# Designing a nanobody against damage-inducible protein DinB

The target is damage-inducible protein DinB: MKSYFHQLFDYNYYCNKKLIEACSEMKEVSARTAELFSHILNAHHIWNARLNGSEPQYGVWDVHALSDWADIHYENQRASFELITNADDLEKRVGYENSEGRSFSNTLRDILFHILNHSTHHRAQIVAEIRASGAEPPALDYIFYKR

The starting nanobody, numbered sequentially along its chain, is: QVQLVESGGGPVEAGGSLRLSCAASGRTSGINTMAWFRQAPGKEREFLSVLNWLVNKTSIADSVKGRFTMSRDPAKITVYLQMNGLKPEDTAVYYCAARNVIGRYTSTDEKGYDDWGQGTQVTVSS

Co-folded model of the target and the binder:
Amino acid sequence: MKSYFHQLFDYNYYCNKKLIEACSEMKEVSARTAELFSHILNAHHIWNARLNGSEPQYGVWDVHALSDWADIHYENQRASFELITNADDLEKRVGYENSEGRSFSNTLRDILFHILNHSTHHRAQIVAEIRASGAEPPALDYIFYKR
Amino acid sequence: QVQLVESGGGPVEAGGSLRLSCAASGRTSGINTMAWFRQAPGKEREFLSVLNWLVNKTSIADSVKGRFTMSRDPAKITVYLQMNGLKPEDTAVYYCAARNVIGRYTSTDEKGYDDWGQGTQVTVSS
């Protein structure tokens, strides 16, 4: 299971890197695209911080400059790989509180999948924004990545 | 809930070493975090070290870094605090704490821990 999650996080890393490259080649990146991509980075960071028991450095809707995206993305990947590698049991339940003080319990496996699935969801919104701007977004289908 | 029992305290000479143990029992399957704190007479509890059970990762307070280390035995649901180079100012009651919900308090804040042991006395003579 760990090896599969490492592969899925490698795909997630590839996808965000492709979007950073595409956005860096654009004359202008829309505010909506910047908000959505920053949200992907922030949510991933917040989950990693929660699992490590550390304070998050970013709020969920903080906006990052395009020039910062690659470094935040790299650190998110490094931290997730460390978490997966060092975990004893991906089926262990993790109790946590949300920002409103409500308690929840999920398996470590489901939290890791949530990071990936949440990123995929918002990447689809970014792809739509890029296409609406007249630019050609990268092809991000998982099965094409694995060919 | 979780019951925590510390052991291994006692008198020790300055410069000496002690190894504290904290065995957990009860509803241990939900433990995310275990930590060591200490309280000297007339002082507030002081954070010493924490172990994240999910990923077997430890952190040590700067005040004891290099002298104290934390470890675990997952089969016994037990954590240890190895204390080297002990000083008279290390004289305190040492407490083990456990947390099963990662909350709004950081892992170094005593308010984030719901289950506490009764403590073990460490007395370092000069």

Every structure and every effect on binding described here comes from a computer prediction, and none has been measured.

## The binder's CDR loops

The first candidate carries S107G in CDR3. The starting design, our initial reference, has no reliably modelled position on the target, so we cannot say what its Ser107 touches. Predicted affinity decreases. Glycine may loosen the loop, but this candidate has no dependable placement either, so that is conjecture.

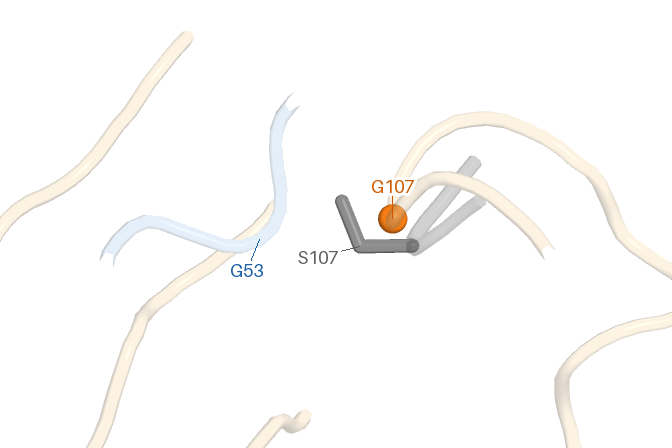
S107G is shown near target Gly53, with the old side chain in gray, the new one in orange and target residues in blue. Dashes in these pictures mark polar contacts in a single prediction; a bond that most other predictions lack is treated as absent in the text.

N52V replaces a polar CDR2 residue, whose partners are likewise unknown, with a branched hydrophobic one. This is expected to hurt. Valine gives up the amide's hydrogen bonding, though the docking is too uncertain to show whether that is the cause.

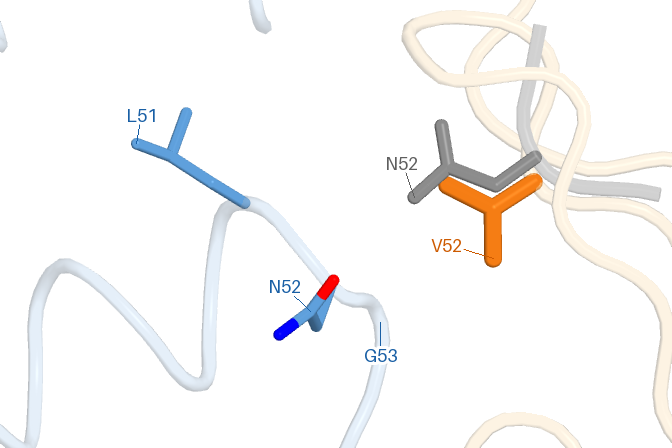
N52V is drawn with target Leu51, Asn52 and Gly53.

Next come V101A and S107V together, at CDR3 positions with no established contacts. Predicted binding is essentially unchanged, and the placement stays unresolved. The two could each be neutral or could cancel out.

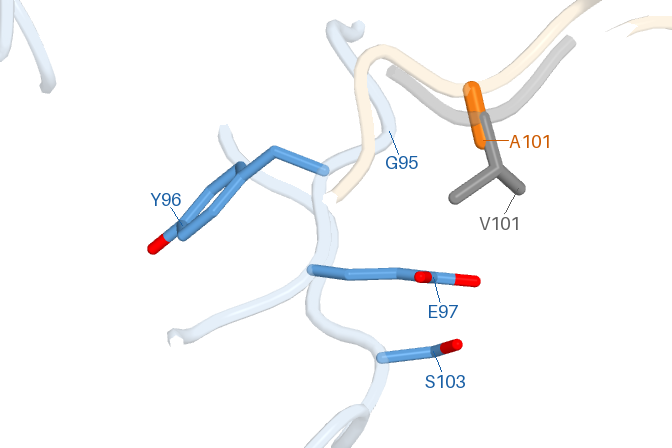
V101A appears beside target Gly95, Tyr96, Glu97 and Ser103.

Another candidate pairs V55N in CDR2 with I102H in CDR3, exchanging hydrophobic side chains of unknown role for polar ones. It is a poorer predicted binder. With no trustworthy interface to inspect, we cannot divide the blame.

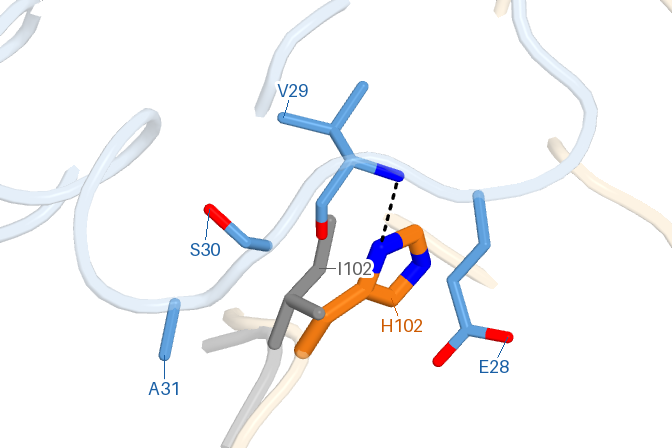
I102H is shown with target Glu28, Val29, Ser30 and Ala31, the old binder superimposed on the new pose.

In CDR1, I31W puts a bulky indole in place of an isoleucine with no assignable partner. The substitution is predicted to weaken binding, and the still uncertain complex offers no explanation.

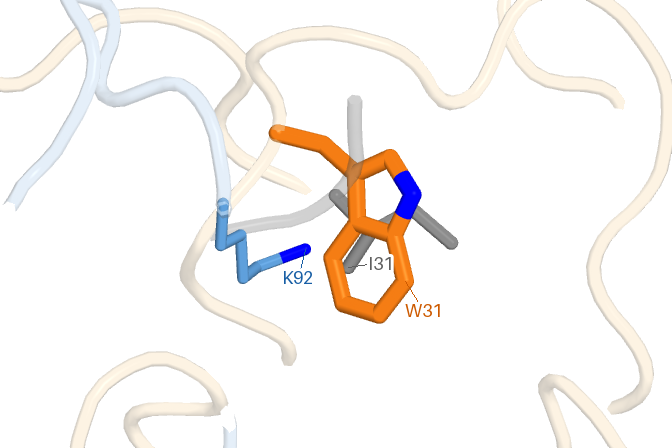
I31W is drawn with target Lys92.

N52D gives the binder's Asn52, its contacts still undefined, a negative charge with little change of shape. Predicted binding is weaker. Since valine also fared poorly, the amide itself may matter, although neither model is firm enough to show how.

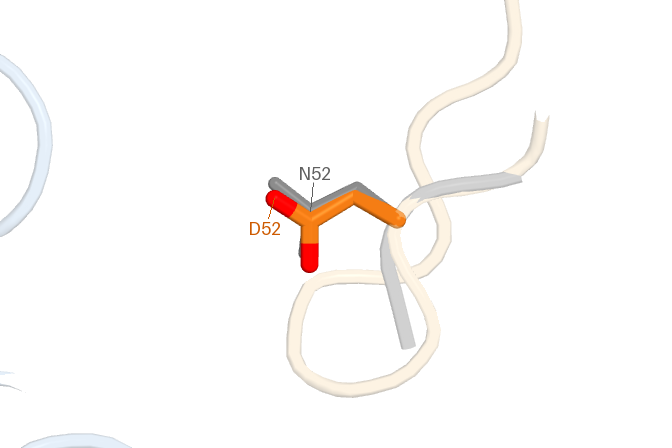
N52D is shown with the old binder overlaid on the new pose and no target residue close enough to draw.

K57L removes the positive charge of the binder's Lys57, a CDR2 residue we cannot yet place on the target. Predicted affinity falls. The docking remains ambiguous, so a lost charge interaction is only a possibility, and the starting design is still the reference.

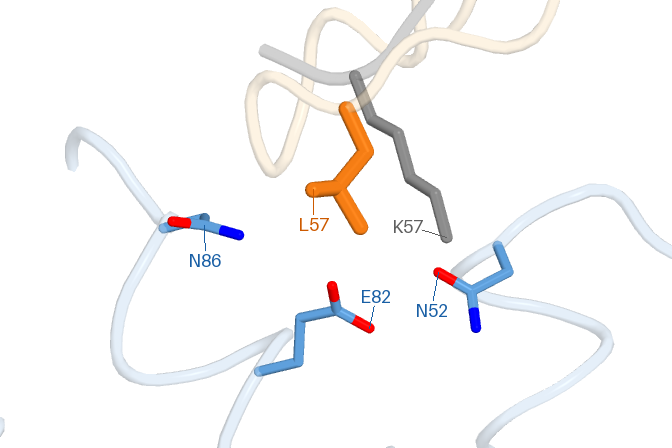
K57L appears with target Asn52, Glu82 and Asn86.

S107F puts an aromatic ring in place of the binder's Ser107, which has no defined contacts. Predicted affinity increases greatly, and this candidate becomes the reference. The nanobody now has a credible position: its Phe107 lies against target Asn52 and Gly53, where a helix gives way to a loop, and makes a main-chain hydrogen bond with Gly53. Glycine leaves the backbone exposed, and a broad, flat ring can probably cover that surface as serine, glycine and valine cannot.

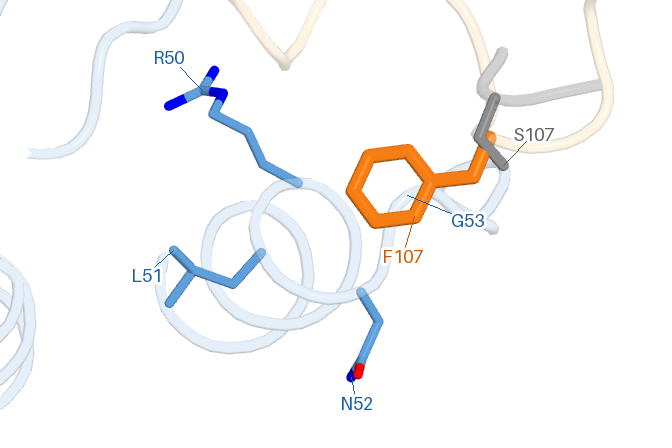
S107F is drawn with target Arg50, Leu51, Asn52 and Gly53.

## CDR2 beside target Leu83

V55I adds a carbon to the binder's Val55, which rests against Leu83 on a target helix. Predicted binding hardly moves, and the reference stays. Isoleucine meets the same leucine and finds nothing new, so extra hydrophobic bulk seems to offer little here.

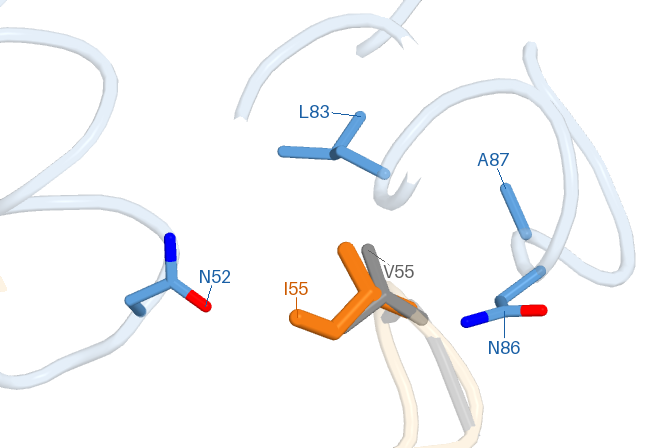
V55I is shown among target Asn52, Leu83, Asn86 and Ala87.

V55N, this time alone, puts an amide in place of the same valine against target Leu83. It is predicted to strengthen binding and is carried forward. The binder's Asn55 keeps the Leu83 contact and adds a hydrogen bond to target Asn52, while the binder's Asn32 gains one to the backbone of target Gly95. The site seems to reward a side chain that can serve both a hydrophobic and a polar neighbor. The earlier loss with V55N may reflect its companion, I102H, or the absence of Phe107.

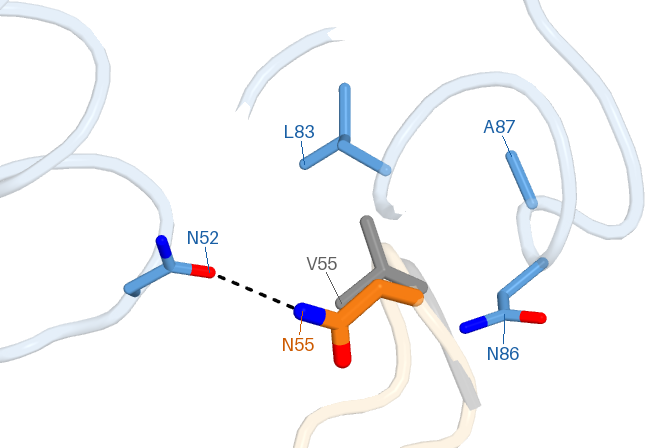
V55N is shown among target Asn52, Leu83, Asn86 and Ala87.

## CDR3 and CDR2 around the target's Arg93–Glu97 strand

R104F replaces the binder's Arg104, which lies along target Glu97. This candidate is a much poorer predicted binder. The phenylalanine only grazes Glu97, the binder's Ile102 loses target Leu51 and Val94, and the bond from binder Asn32 to target Gly95 disappears. A long, positive side chain plausibly suits the acidic neighbor and steadies the loop, even though no salt bridge is modelled.

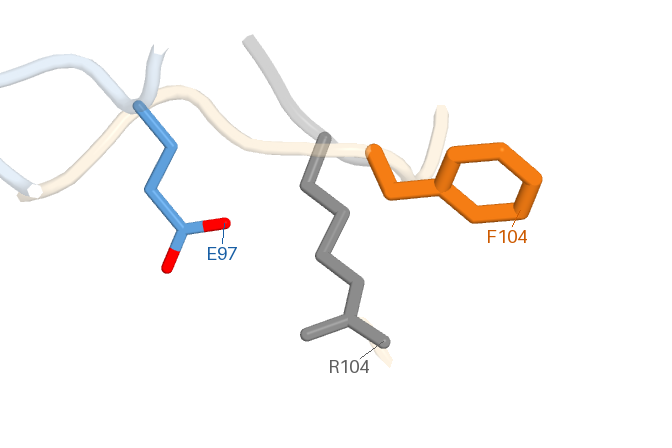
R104F is drawn beside target Glu97.

W53Y changes a CDR2 tryptophan that makes no persistent contact with the target. Predicted affinity increases, making this the new reference. The binder's Tyr53 has no lasting partner either, so the contacts do not explain the gain.

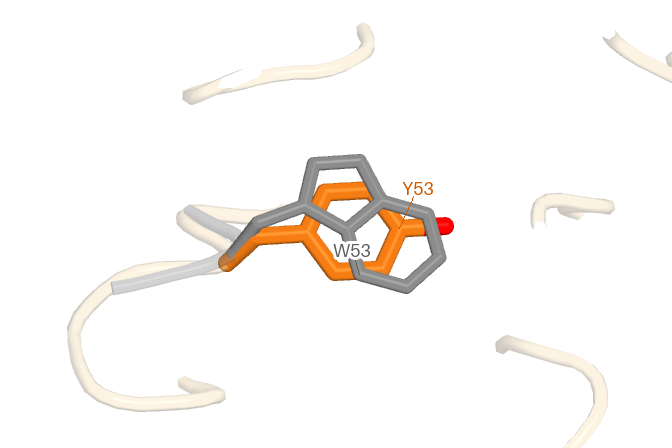
W53Y is shown with no target residue near enough to draw.

I102L and T106P come together in CDR3. The binder's Ile102 nestles among target Arg50, Leu51, Val94 and Tyr96, with its main chain hydrogen bonded to those of Gly95 and Glu97, while the binder's Thr106 rests on target Ser54 and Glu55. Predicted binding is far weaker. Leu102 keeps the isoleucine's contacts, but Pro106 merely brushes target Gly53 and Glu55, and binder Asn32 loses its bond to target Gly95. The visible damage is mainly around the proline, though this candidate cannot separate the two substitutions.

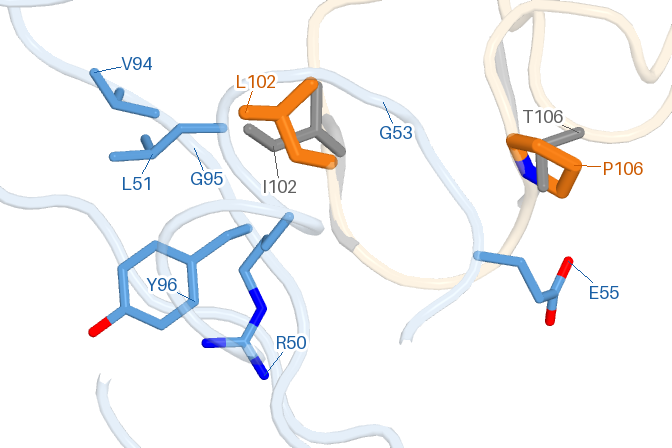
I102L and T106P appear with target Arg50, Leu51, Gly53, Glu55, Val94, Gly95 and Tyr96.

T106P alone replaces the threonine lying on target Ser54 and Glu55 and leaves binder Ile102 intact. It is expected to hurt, though less than the pair. Again the proline only skims target Gly53 and Glu55, and the bond from binder Asn32 is lost. Its rigid ring probably keeps CDR3 from following the target's loop. The comparison suggests that I102L carries its own cost, which the contacts do not reveal; isoleucine's preference for an extended backbone may help it pair with the strand.

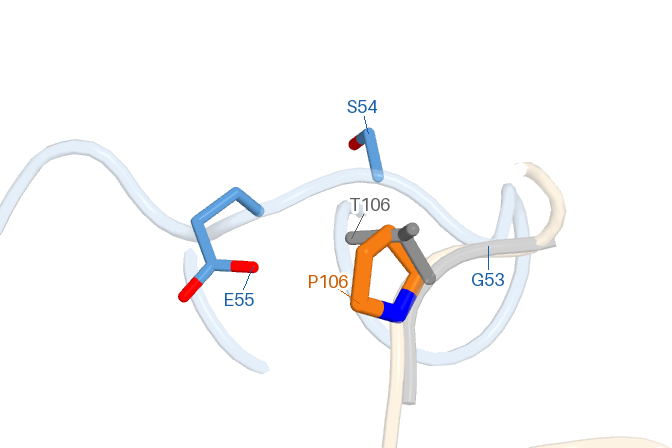
T106P is drawn with target Gly53, Ser54 and Glu55.

The next candidate combines L54I in CDR2 with Y113M in CDR3. The binder's Leu54 touches target Leu51, Lys92 and Val94, whereas its Tyr113 has no stable partner. Predicted binding is stronger, and both substitutions enter the reference. Ile54 trades Lys92 for target Leu108, and Met113 still makes no regular contact. Elsewhere, binder Phe107 now reaches target Leu51, while binder Ser29 loses a backbone hydrogen bond with target Lys92 and binder Val101 leaves target Glu97. A snugger hydrophobic cluster around Leu51 is a reasonable explanation, but neither substitution is tested alone.

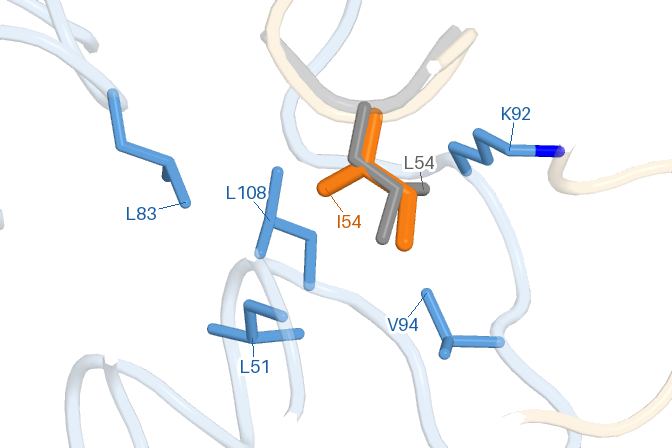
L54I is shown with target Leu51, Leu83, Lys92, Val94 and Leu108.

## CDR3 at target Gly53

F107L swaps the binder's ring for an aliphatic side chain. In the reference, Phe107 covers target Leu51, Asn52 and Gly53 and shares a main-chain hydrogen bond with Gly53. Predicted affinity decreases. Leucine touches only Gly53 and loses the hydrogen bond, suggesting that hydrophobicity is insufficient without the ring's reach and flatness.

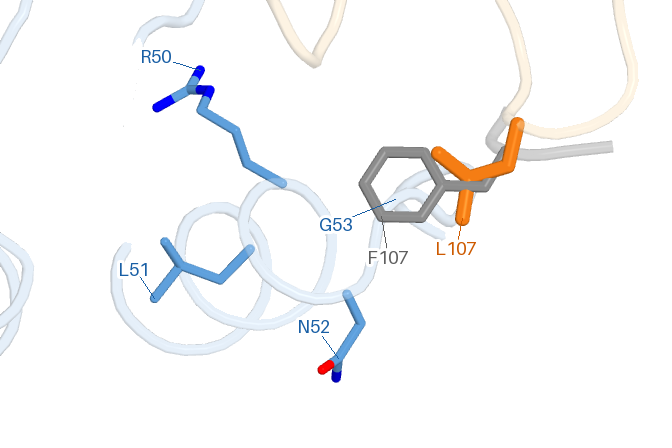
F107L is drawn with target Arg50, Leu51, Asn52 and Gly53.

F107Y adds a hydroxyl to that same ring over target Leu51, Asn52 and Gly53. It is predicted to weaken binding severely. Tyrosine retains Asn52, Gly53 and the main-chain bond, but loses Leu51. The hydroxyl may be poorly accommodated, although so modest a change in contacts does not fully account for so large a drop.

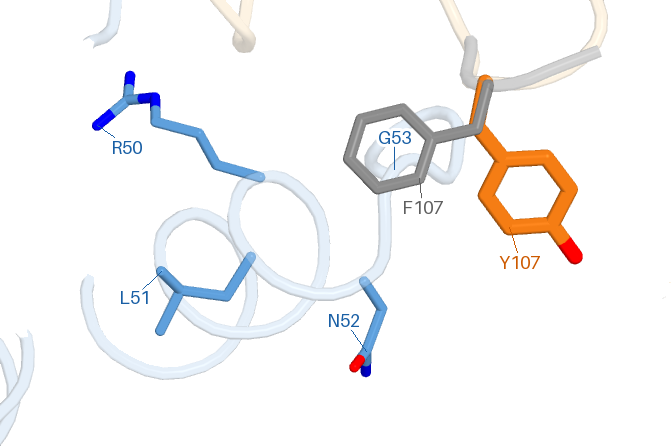
F107Y is drawn with target Arg50, Leu51, Asn52 and Gly53.

F107R brings a flexible, charged side chain to the patch that binder Phe107 covers, from target Leu51 to Gly53. The result is a far poorer predicted binder. Arg107 makes no lasting contact, and binder Ile102 loses target Arg50, Tyr96 and its main-chain bond to Glu97. Meanwhile binder Ser29 and Ile54 regain target Lys92, and binder Asn32 bonds to the backbone of target Arg93. The nanobody appears to shift, as though the phenylalanine had been anchoring CDR3.

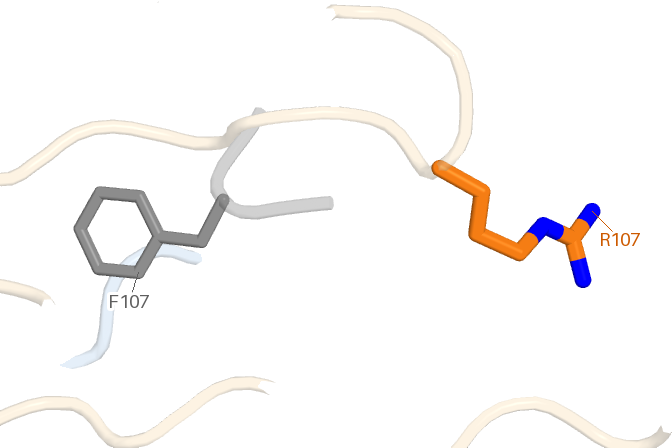
F107R is shown with the old binder superimposed on the new pose and no target residue within drawing range.

## The interface as a whole

The best design carries W53Y, L54I, V55N, S107F and Y113M. It is a far better predicted binder than the start, with a confidently modelled interface, and its sequence is: QVQLVESGGGPVEAGGSLRLSCAASGRTSGINTMAWFRQAPGKEREFLSVLNYINNKTSIADSVKGRFTMSRDPAKITVYLQMNGLKPEDTAVYYCAARNVIGRYTFTDEKGMDDWGQGTQVTVSS

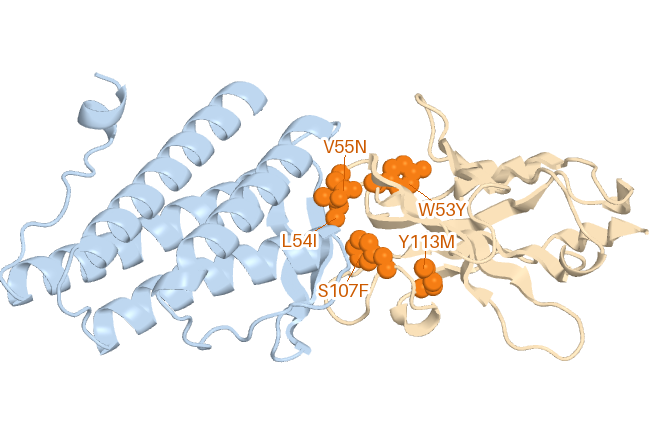
The final complex has the target in pale blue, the binder in pale orange and the side chains that differ from the start as orange spheres.

The predictions favor a binder that surrounds target Leu51 with hydrophobic side chains and pairs its backbone with the target's. In CDR3, that means phenylalanine at 107 over target Leu51 to Gly53, and isoleucine at 102 along the target strand. Binder Arg104 beside target Glu97 and binder Thr106 against target Ser54 and Glu55 support them.

In CDR2, the favored arrangement has a branched hydrophobic residue at 54, facing target Leu51, Val94 and Leu108, and asparagine at 55, reaching target Asn52 and Leu83. Tyrosine is preferred to tryptophan at 53, for reasons that remain unclear.

Polar contacts complete the modelled interface. Binder Asn32, Asn52 and Asn56 hydrogen bond to the target backbone at Gly95, Leu51 and Asn86 respectively, and the backbone of binder Ile31 bonds to target Lys92. Binder Lys57 forms a salt bridge with target Glu82, and framework Arg72 forms one with target Asp88, which also accepts a hydrogen bond from binder Asn56. These positions were either never varied or varied only before the docking settled, so their preferences are less certain.

The predictions argue against glycine, leucine and especially tyrosine or arginine at binder position 107, proline at 106, phenylalanine at 104 and probably leucine at 102. More tentatively, they disfavor tryptophan at 31, valine or aspartate at 52, and leucine at 57.